Q: The target is an acyl carrier protein from unclassified Bacillota: MKSVIRRSVMIERIRLVFSEATHINEDRLTMESRIKEDLLLDSLTTLELILDLEGEFDIQIHTRELEKLKTFGDVVAIIESKTA

The starting binder is a nanobody, numbered sequentially rather than by an antibody scheme: QVQLVESGGGLVQAGGSLRLSCAVSGRSIIIKTMGWFRQAPGKEREFVATIRWSDGETLYADSVKGRFTISRDTAKNMVFLQMNSLKIEDTALYYCAVRAGVQLADGRGRPFPTYWGQGTQVTVSS

Predicted starting complex, target first:
Amino acid sequence: MKSVIRRSVMIERIRLVFSEATHINEDRLTMESRIKEDLLLDSLTTLELILDLEGEFDIQIHTRELEKLKTFGDVVAIIESKTA
Amino acid sequence: QVQLVESGGGLVQAGGSLRLSCAVSGRSIIIKTMGWFRQAPGKEREFVATIRWSDGETLYADSVKGRFTISRDTAKNMVFLQMNSLKIEDTALYYCAVRAGVQLADGRGRPFPTYWGQGTQVTVSS
Repeated sequence: MKSVIRRSVMIERIRLVFSEATHINEDRLTMESRIKEDLLLDSLTTLELILDLEGEFDIQIHTRELEKLKTFGDVVAIIESKTA
Repeated sequence: QVQLVESGGGLVQAGGSLRLSCAVSGRSIIIKTMGWFRQAPGKEREFVATIRWSDGETLYADSVKGRFTISRDTAKNMVFLQMNSLKIEDTALYYCAVRAGVQLADGRGRPFPTYWGQGTQVTVSS
């Protein structure tokens, strides 16, 4: 139960940062939402988002990892892996 | 309207250096992020470096890390790309890009569109 609550709080933090950086409503940010095809984010906006997430969670996301980020769920997964 | 002017491109020998500049102009401009992208003939445009305007935090493509440095001058609304140890593979048309607003909303966030320059050619010869 505590790990479910902790993950839920983390996902909410990710949604907030994502929404503030991109101006996409939080309700459009599902685990299946595709960054390019569904959310229509361009490359520079996505890079700014990555910088914002690195600062929020005190992590480093390498360029080769960026290639693998296709959905909001992928963003959640990489942040989870770097904060565990 | 937001306008971008790149400069500093040219012909340079491998191992050499170039410094690119990009000036952003526009009425009541608020810059969020600037970056450099490049496109070689027959290839898709690729990310090179970006800098967040508020605090100067940077991100680099793996292919240029350690050789290229992005920097900003917030007073002049300019971004720079210092390119050292240039390789033939760095030959491309280099584009400046900016996420910026030209008009403040009533205290709430607004979309910040991306504007692109026309590009400056960098050619690295052996």

Where do they meet?

A: Mostly on the target's helices, where hydrophobic L44, L47 and L51 lie beside acidic D42, E48 and D52. All three binder CDRs reach this surface, as do framework F37 and F47. Every structure and binding change here is a computer prediction, not a laboratory measurement.

Q: The first trial changes the binder from T to V at position 33. What happens?

A: It ranks about the same, so the parent sequence, the best design so far, stays. In CDR1, valine keeps threonine's packing against target L44 and E48 but cannot hydrogen-bond to E48. New hydrogen bonds from binder D62 to target T63 may compensate.

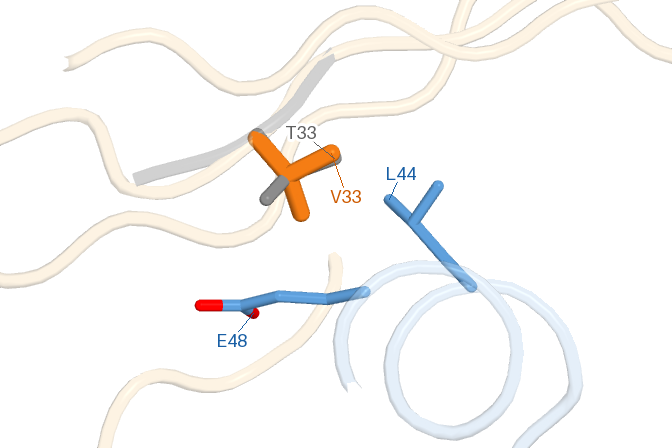
T to V at position 33, with the old side chain gray, the new one orange and target L44 and E48 blue. Only one of the repeated predictions is pictured each time, with dashes for its possible hydrogen bonds; only those that persist from model to model count as bonds in the text.

Q: What about R to K at position 99?

A: That ranks worse and is dropped. This CDR3 arginine hydrogen-bonds to the target's T45 and A21 backbone and forms a salt bridge with E48. The variant cannot be placed reliably, but lysine probably cannot reproduce the network made by arginine's branched tip.

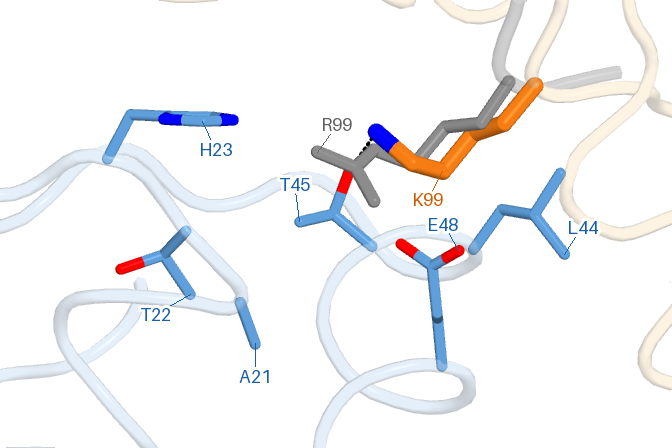
R to K at position 99, with target A21, T45 and E48.

Q: And K to R at position 32?

A: This replacement is predicted to strengthen binding and enters the parent sequence. Either residue lies against target E48 from CDR1 and pairs with its charge, while binder L59 loses contact with target L47. These contacts do not explain the gain.

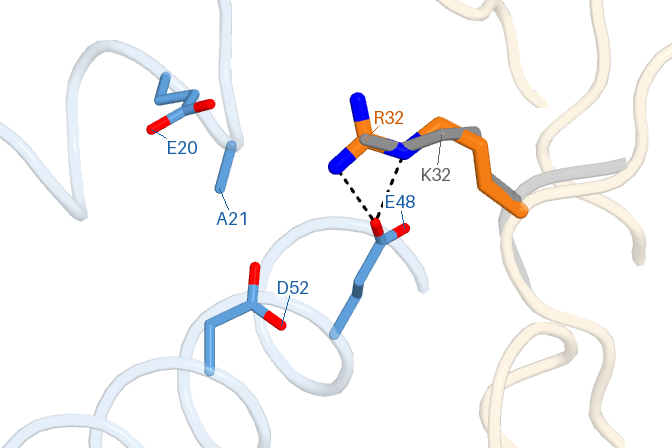
K to R at position 32, with target E20, E48 and D52.

Q: How does R to F at position 52 fare with T to H at position 114?

A: The pair ranks far worse and is discarded. In CDR2, R52 forms a salt bridge with target D52 and a hydrogen bond to the L51 backbone, both impossible for phenylalanine. In CDR3, T114 hydrogen-bonds to target D42. No dependable complex emerges, and either replacement could be responsible.

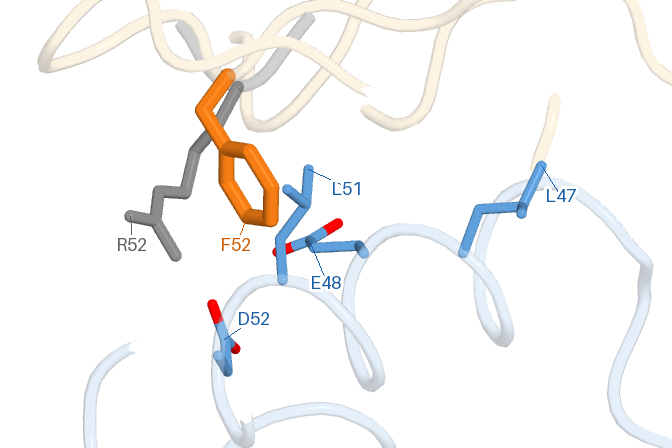
R to F at position 52, overlaid on the earlier design's pose, with target L51 and D52.

Q: What of R to K at position 52 with L to I at position 59?

A: Together they rank better, and both carry forward. Lysine keeps the salt bridge to target D52 and packing against L51, though the backbone hydrogen bond goes. Also in CDR2, isoleucine reaches target I50 and L51, where the parent's leucine meets only L51. Broader packing with the charge preserved may help, but neither replacement is isolated here.

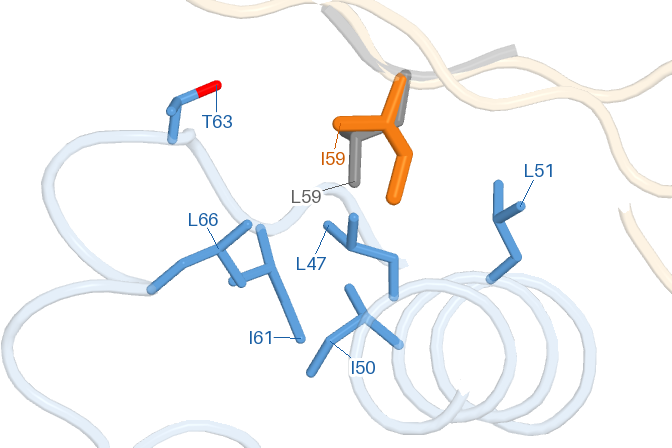
L to I at position 59, with target L47, I50 and L51.

Q: What does T to V at position 33 do in this parent sequence?

A: Here it ranks far worse, so threonine stays. Valine lacks the hydroxyl that bonds to target E48, and the binder's placement becomes uncertain. The same loss is tolerated in the first trial, so that bond alone cannot explain the result.

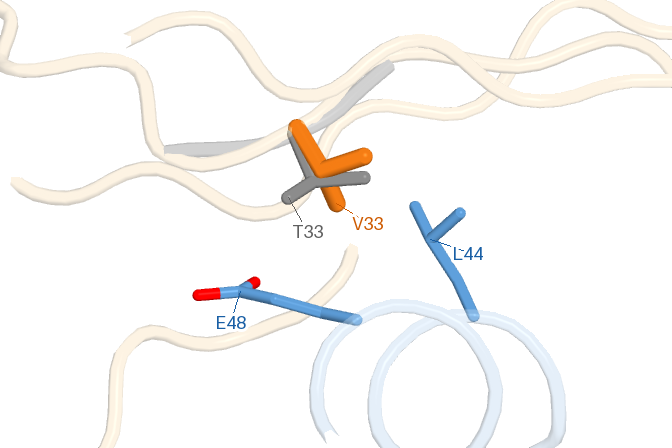
T to V at position 33, overlaid on the earlier design's pose, with target L44 and E48.

Q: And G to L at position 35 with R to K at position 110?

A: They are predicted to weaken binding greatly, and neither is kept. G35 in CDR1 grazes target L44, and R110 in CDR3 grazes target H23. Leucine might crowd a space that suits glycine, but with paired replacements and no trustworthy structure, that is conjecture.

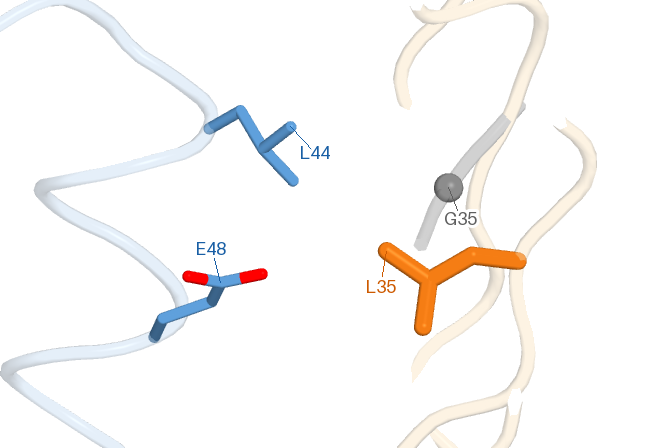
G to L at position 35, with target L44 and E48.

Q: How about T to S at position 50?

A: It ranks far worse and is set aside. This CDR2 threonine rests against target L47. Serine keeps the hydroxyl but lacks the methyl group, which suggests that this small piece of packing matters, although the variant's own contacts are uncertain.

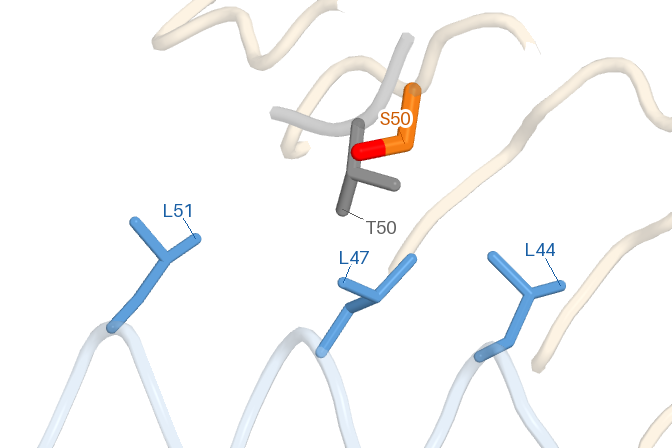
T to S at position 50, with target L44, L47 and L51.

Q: What follows from E to R at position 57?

A: The design ranks better and becomes the parent sequence. In CDR2, glutamate only brushes target L51, whereas arginine lies against it, and binder K52 gains a salt bridge to target E48. The longer side chain probably covers the leucine better, and positive charge should suit this acidic surface.

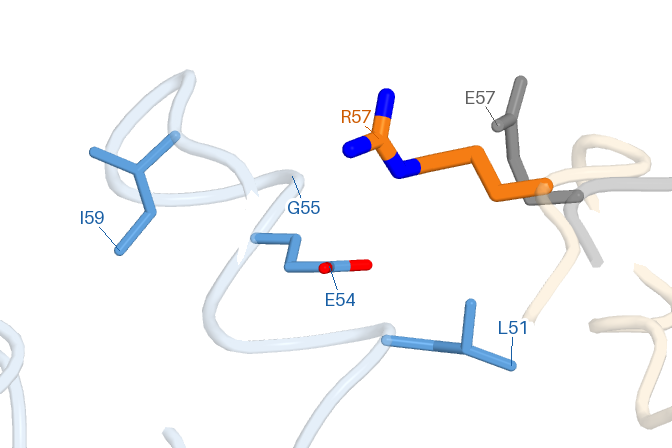
E to R at position 57, with target L51, E54 and G55.

Q: And I to L at position 59 with R to T at position 110?

A: The ranking hardly moves, and neither is adopted. Leucine holds target L51 but loses I50, while threonine gives up a faint contact with target H23. The I50 contact therefore looks dispensable in this combination.

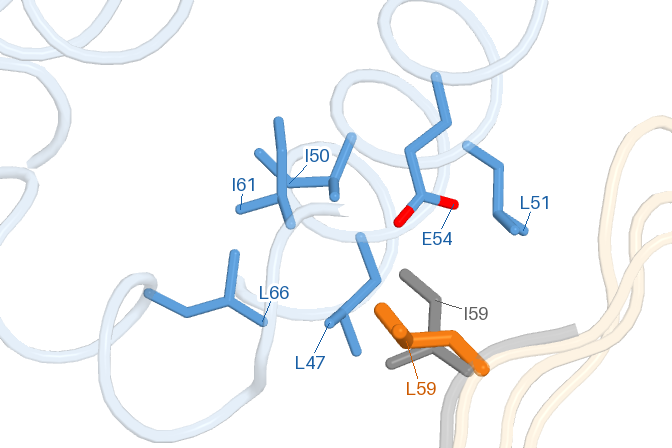
I to L at position 59, with target I50 and L51.

Q: What does V to P at position 98 do?

A: Predicted binding weakens sharply, so valine remains. It makes only glancing contact with target L44, and the variant has no reliable placement. Proline restricts the backbone and removes its amide hydrogen, which could distort CDR3 next to binder R99.

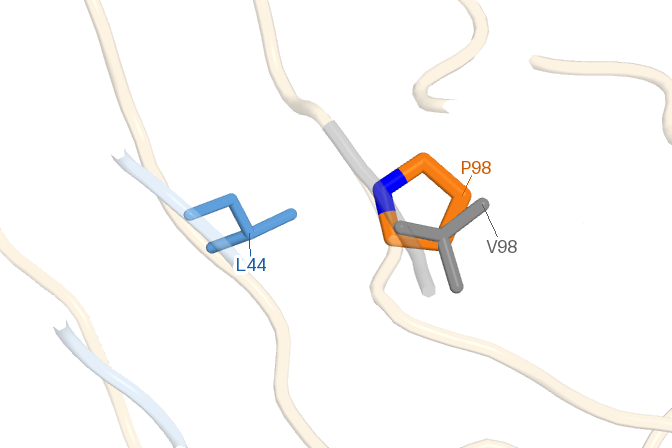
V to P at position 98, with target L44.

Q: How about K to M at position 52 with R to A at position 99?

A: This trial ranks far worse, leaving the parent sequence unchanged. Methionine touches target L51 and alanine touches L44 and E48, but both positions lose their salt bridges, and R99's hydrogen bonds vanish. Binder F37 also loses target L47, and binder I59 loses target I50. Nonpolar contact seems a poor substitute for the charged network, though each replacement's share is unknown.

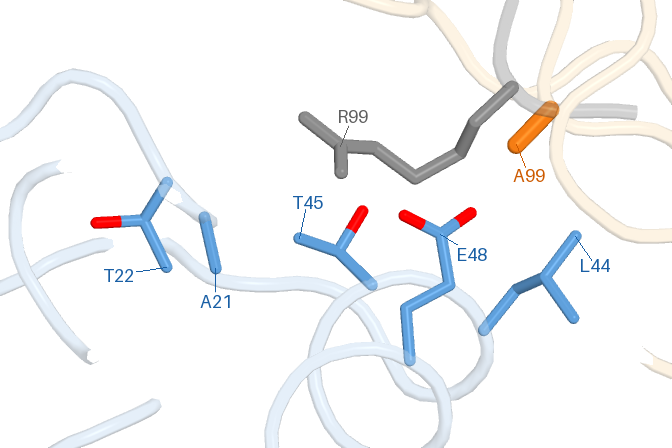
R to A at position 99, with target A21, L44, T45 and E48.

Q: And P to I at position 111?

A: It ranks level with the parent sequence and is not kept. Isoleucine turns a slight CDR3 contact with target H23 into fuller packing, apparently at a spot that contributes little.

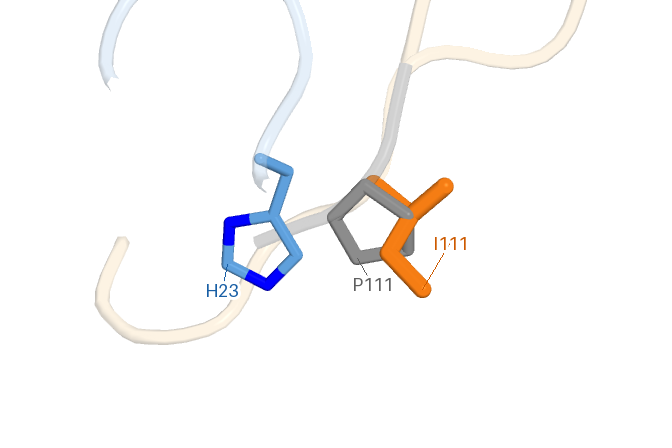
P to I at position 111, with target H23.

Q: With binder R57 present, how does T to V at position 33 fare?

A: Predicted binding is essentially unchanged, and threonine is retained. Valine still sits against target L44 and E48 without the hydrogen bond, and binder R99 loses its packing on E48. The effect of this replacement seems to depend on the surrounding sequence.

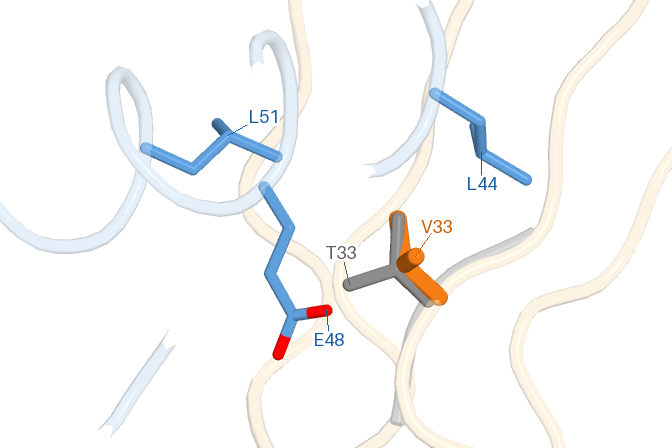
T to V at position 33, with target L44, E48 and L51.

Q: What about R to T at position 110 alone?

A: It ranks about the same, so arginine stays. Threonine makes no lasting contact with the target, suggesting that arginine's light touch on target H23 adds little.

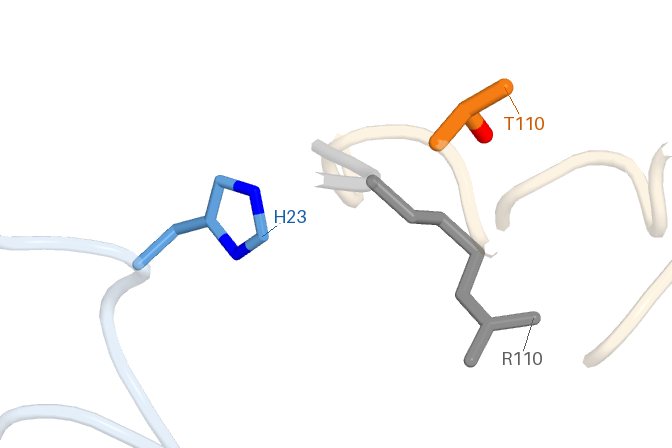
R to T at position 110, with target H23.

Q: And F to Y at position 112?

A: The ranking holds steady, and the parent sequence stands. This CDR3 phenylalanine has no consistent target contact, and tyrosine, with its added hydroxyl, only skims target H23, probably too lightly to matter.

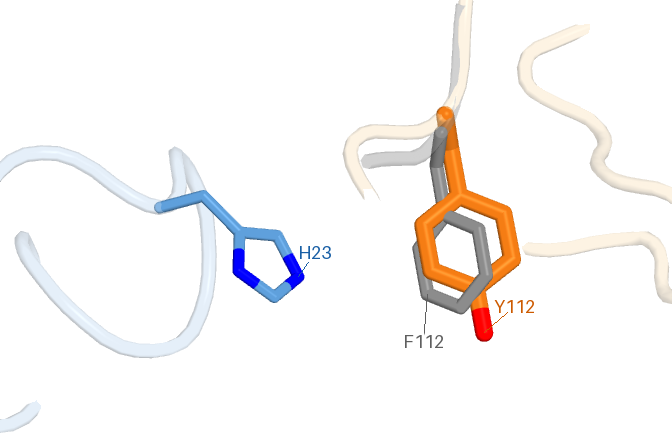
F to Y at position 112, with target H23.

Q: What comes of T to Y at position 50 with R to I at position 110?

A: The pair is predicted to weaken binding severely and is rejected. T50 meets target L47, R110 brushes target H23, and the variant's arrangement is unresolved. Since position 110 tolerates threonine, a bulky ring at position 50 is the likelier cause, though this trial cannot separate them.

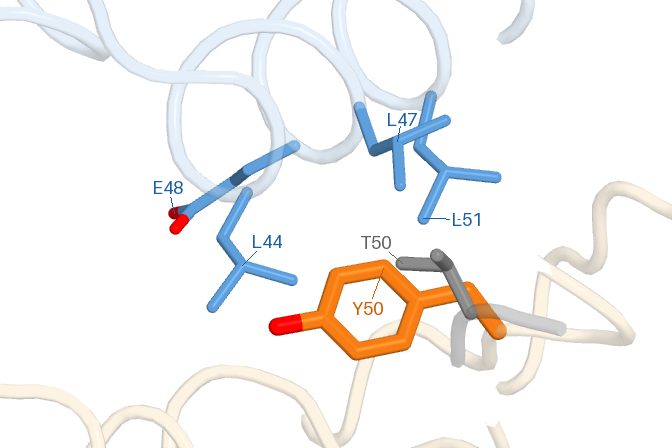
T to Y at position 50, with target L44, L47 and L51.

Q: Which design ranks best overall?

A: The one carrying K to R at position 32, R to K at position 52, E to R at position 57 and L to I at position 59. It ranks far better than the start, with a confidently predicted interface: QVQLVESGGGLVQAGGSLRLSCAVSGRSIIIRTMGWFRQAPGKEREFVATIKWSDGRTIYADSVKGRFTISRDTAKNMVFLQMNSLKIEDTALYYCAVRAGVQLADGRGRPFPTYWGQGTQVTVSS

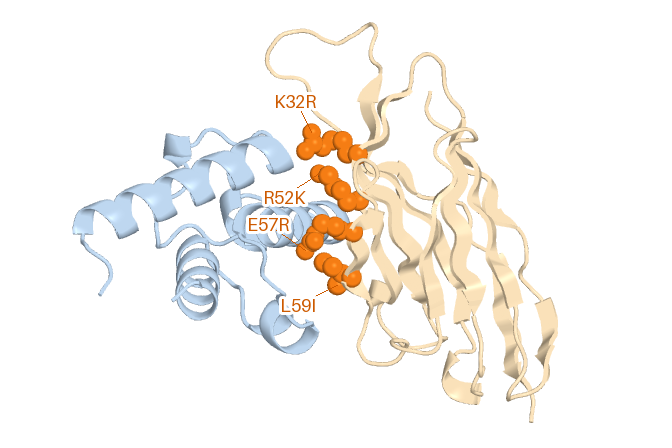
The final complex, with the target pale blue, the binder pale orange and side chains that differ from the start as orange spheres.

Q: What does this target want from a binder?

A: The predictions favor positive side chains facing target E48 and D52: arginine at binder positions 32 and 99 and lysine at 52. They also favor close packing over target L44, L47, I50 and L51, supplied by binder F37, F47, T50, R57 and I59. Binder T33 and T114 combine packing on target L44 with hydrogen bonds to E48 and D42, respectively.

They disfavor lysine at binder position 99, serine at 50 and proline at 98, while valine at 33 is neutral at best. Removing the charges at 52 and 99 or adding bulk at 35, 50 or 114 also looks unfavorable, though only paired replacements support that. Single replacements at 110 to 112, near target H23, make little predicted difference.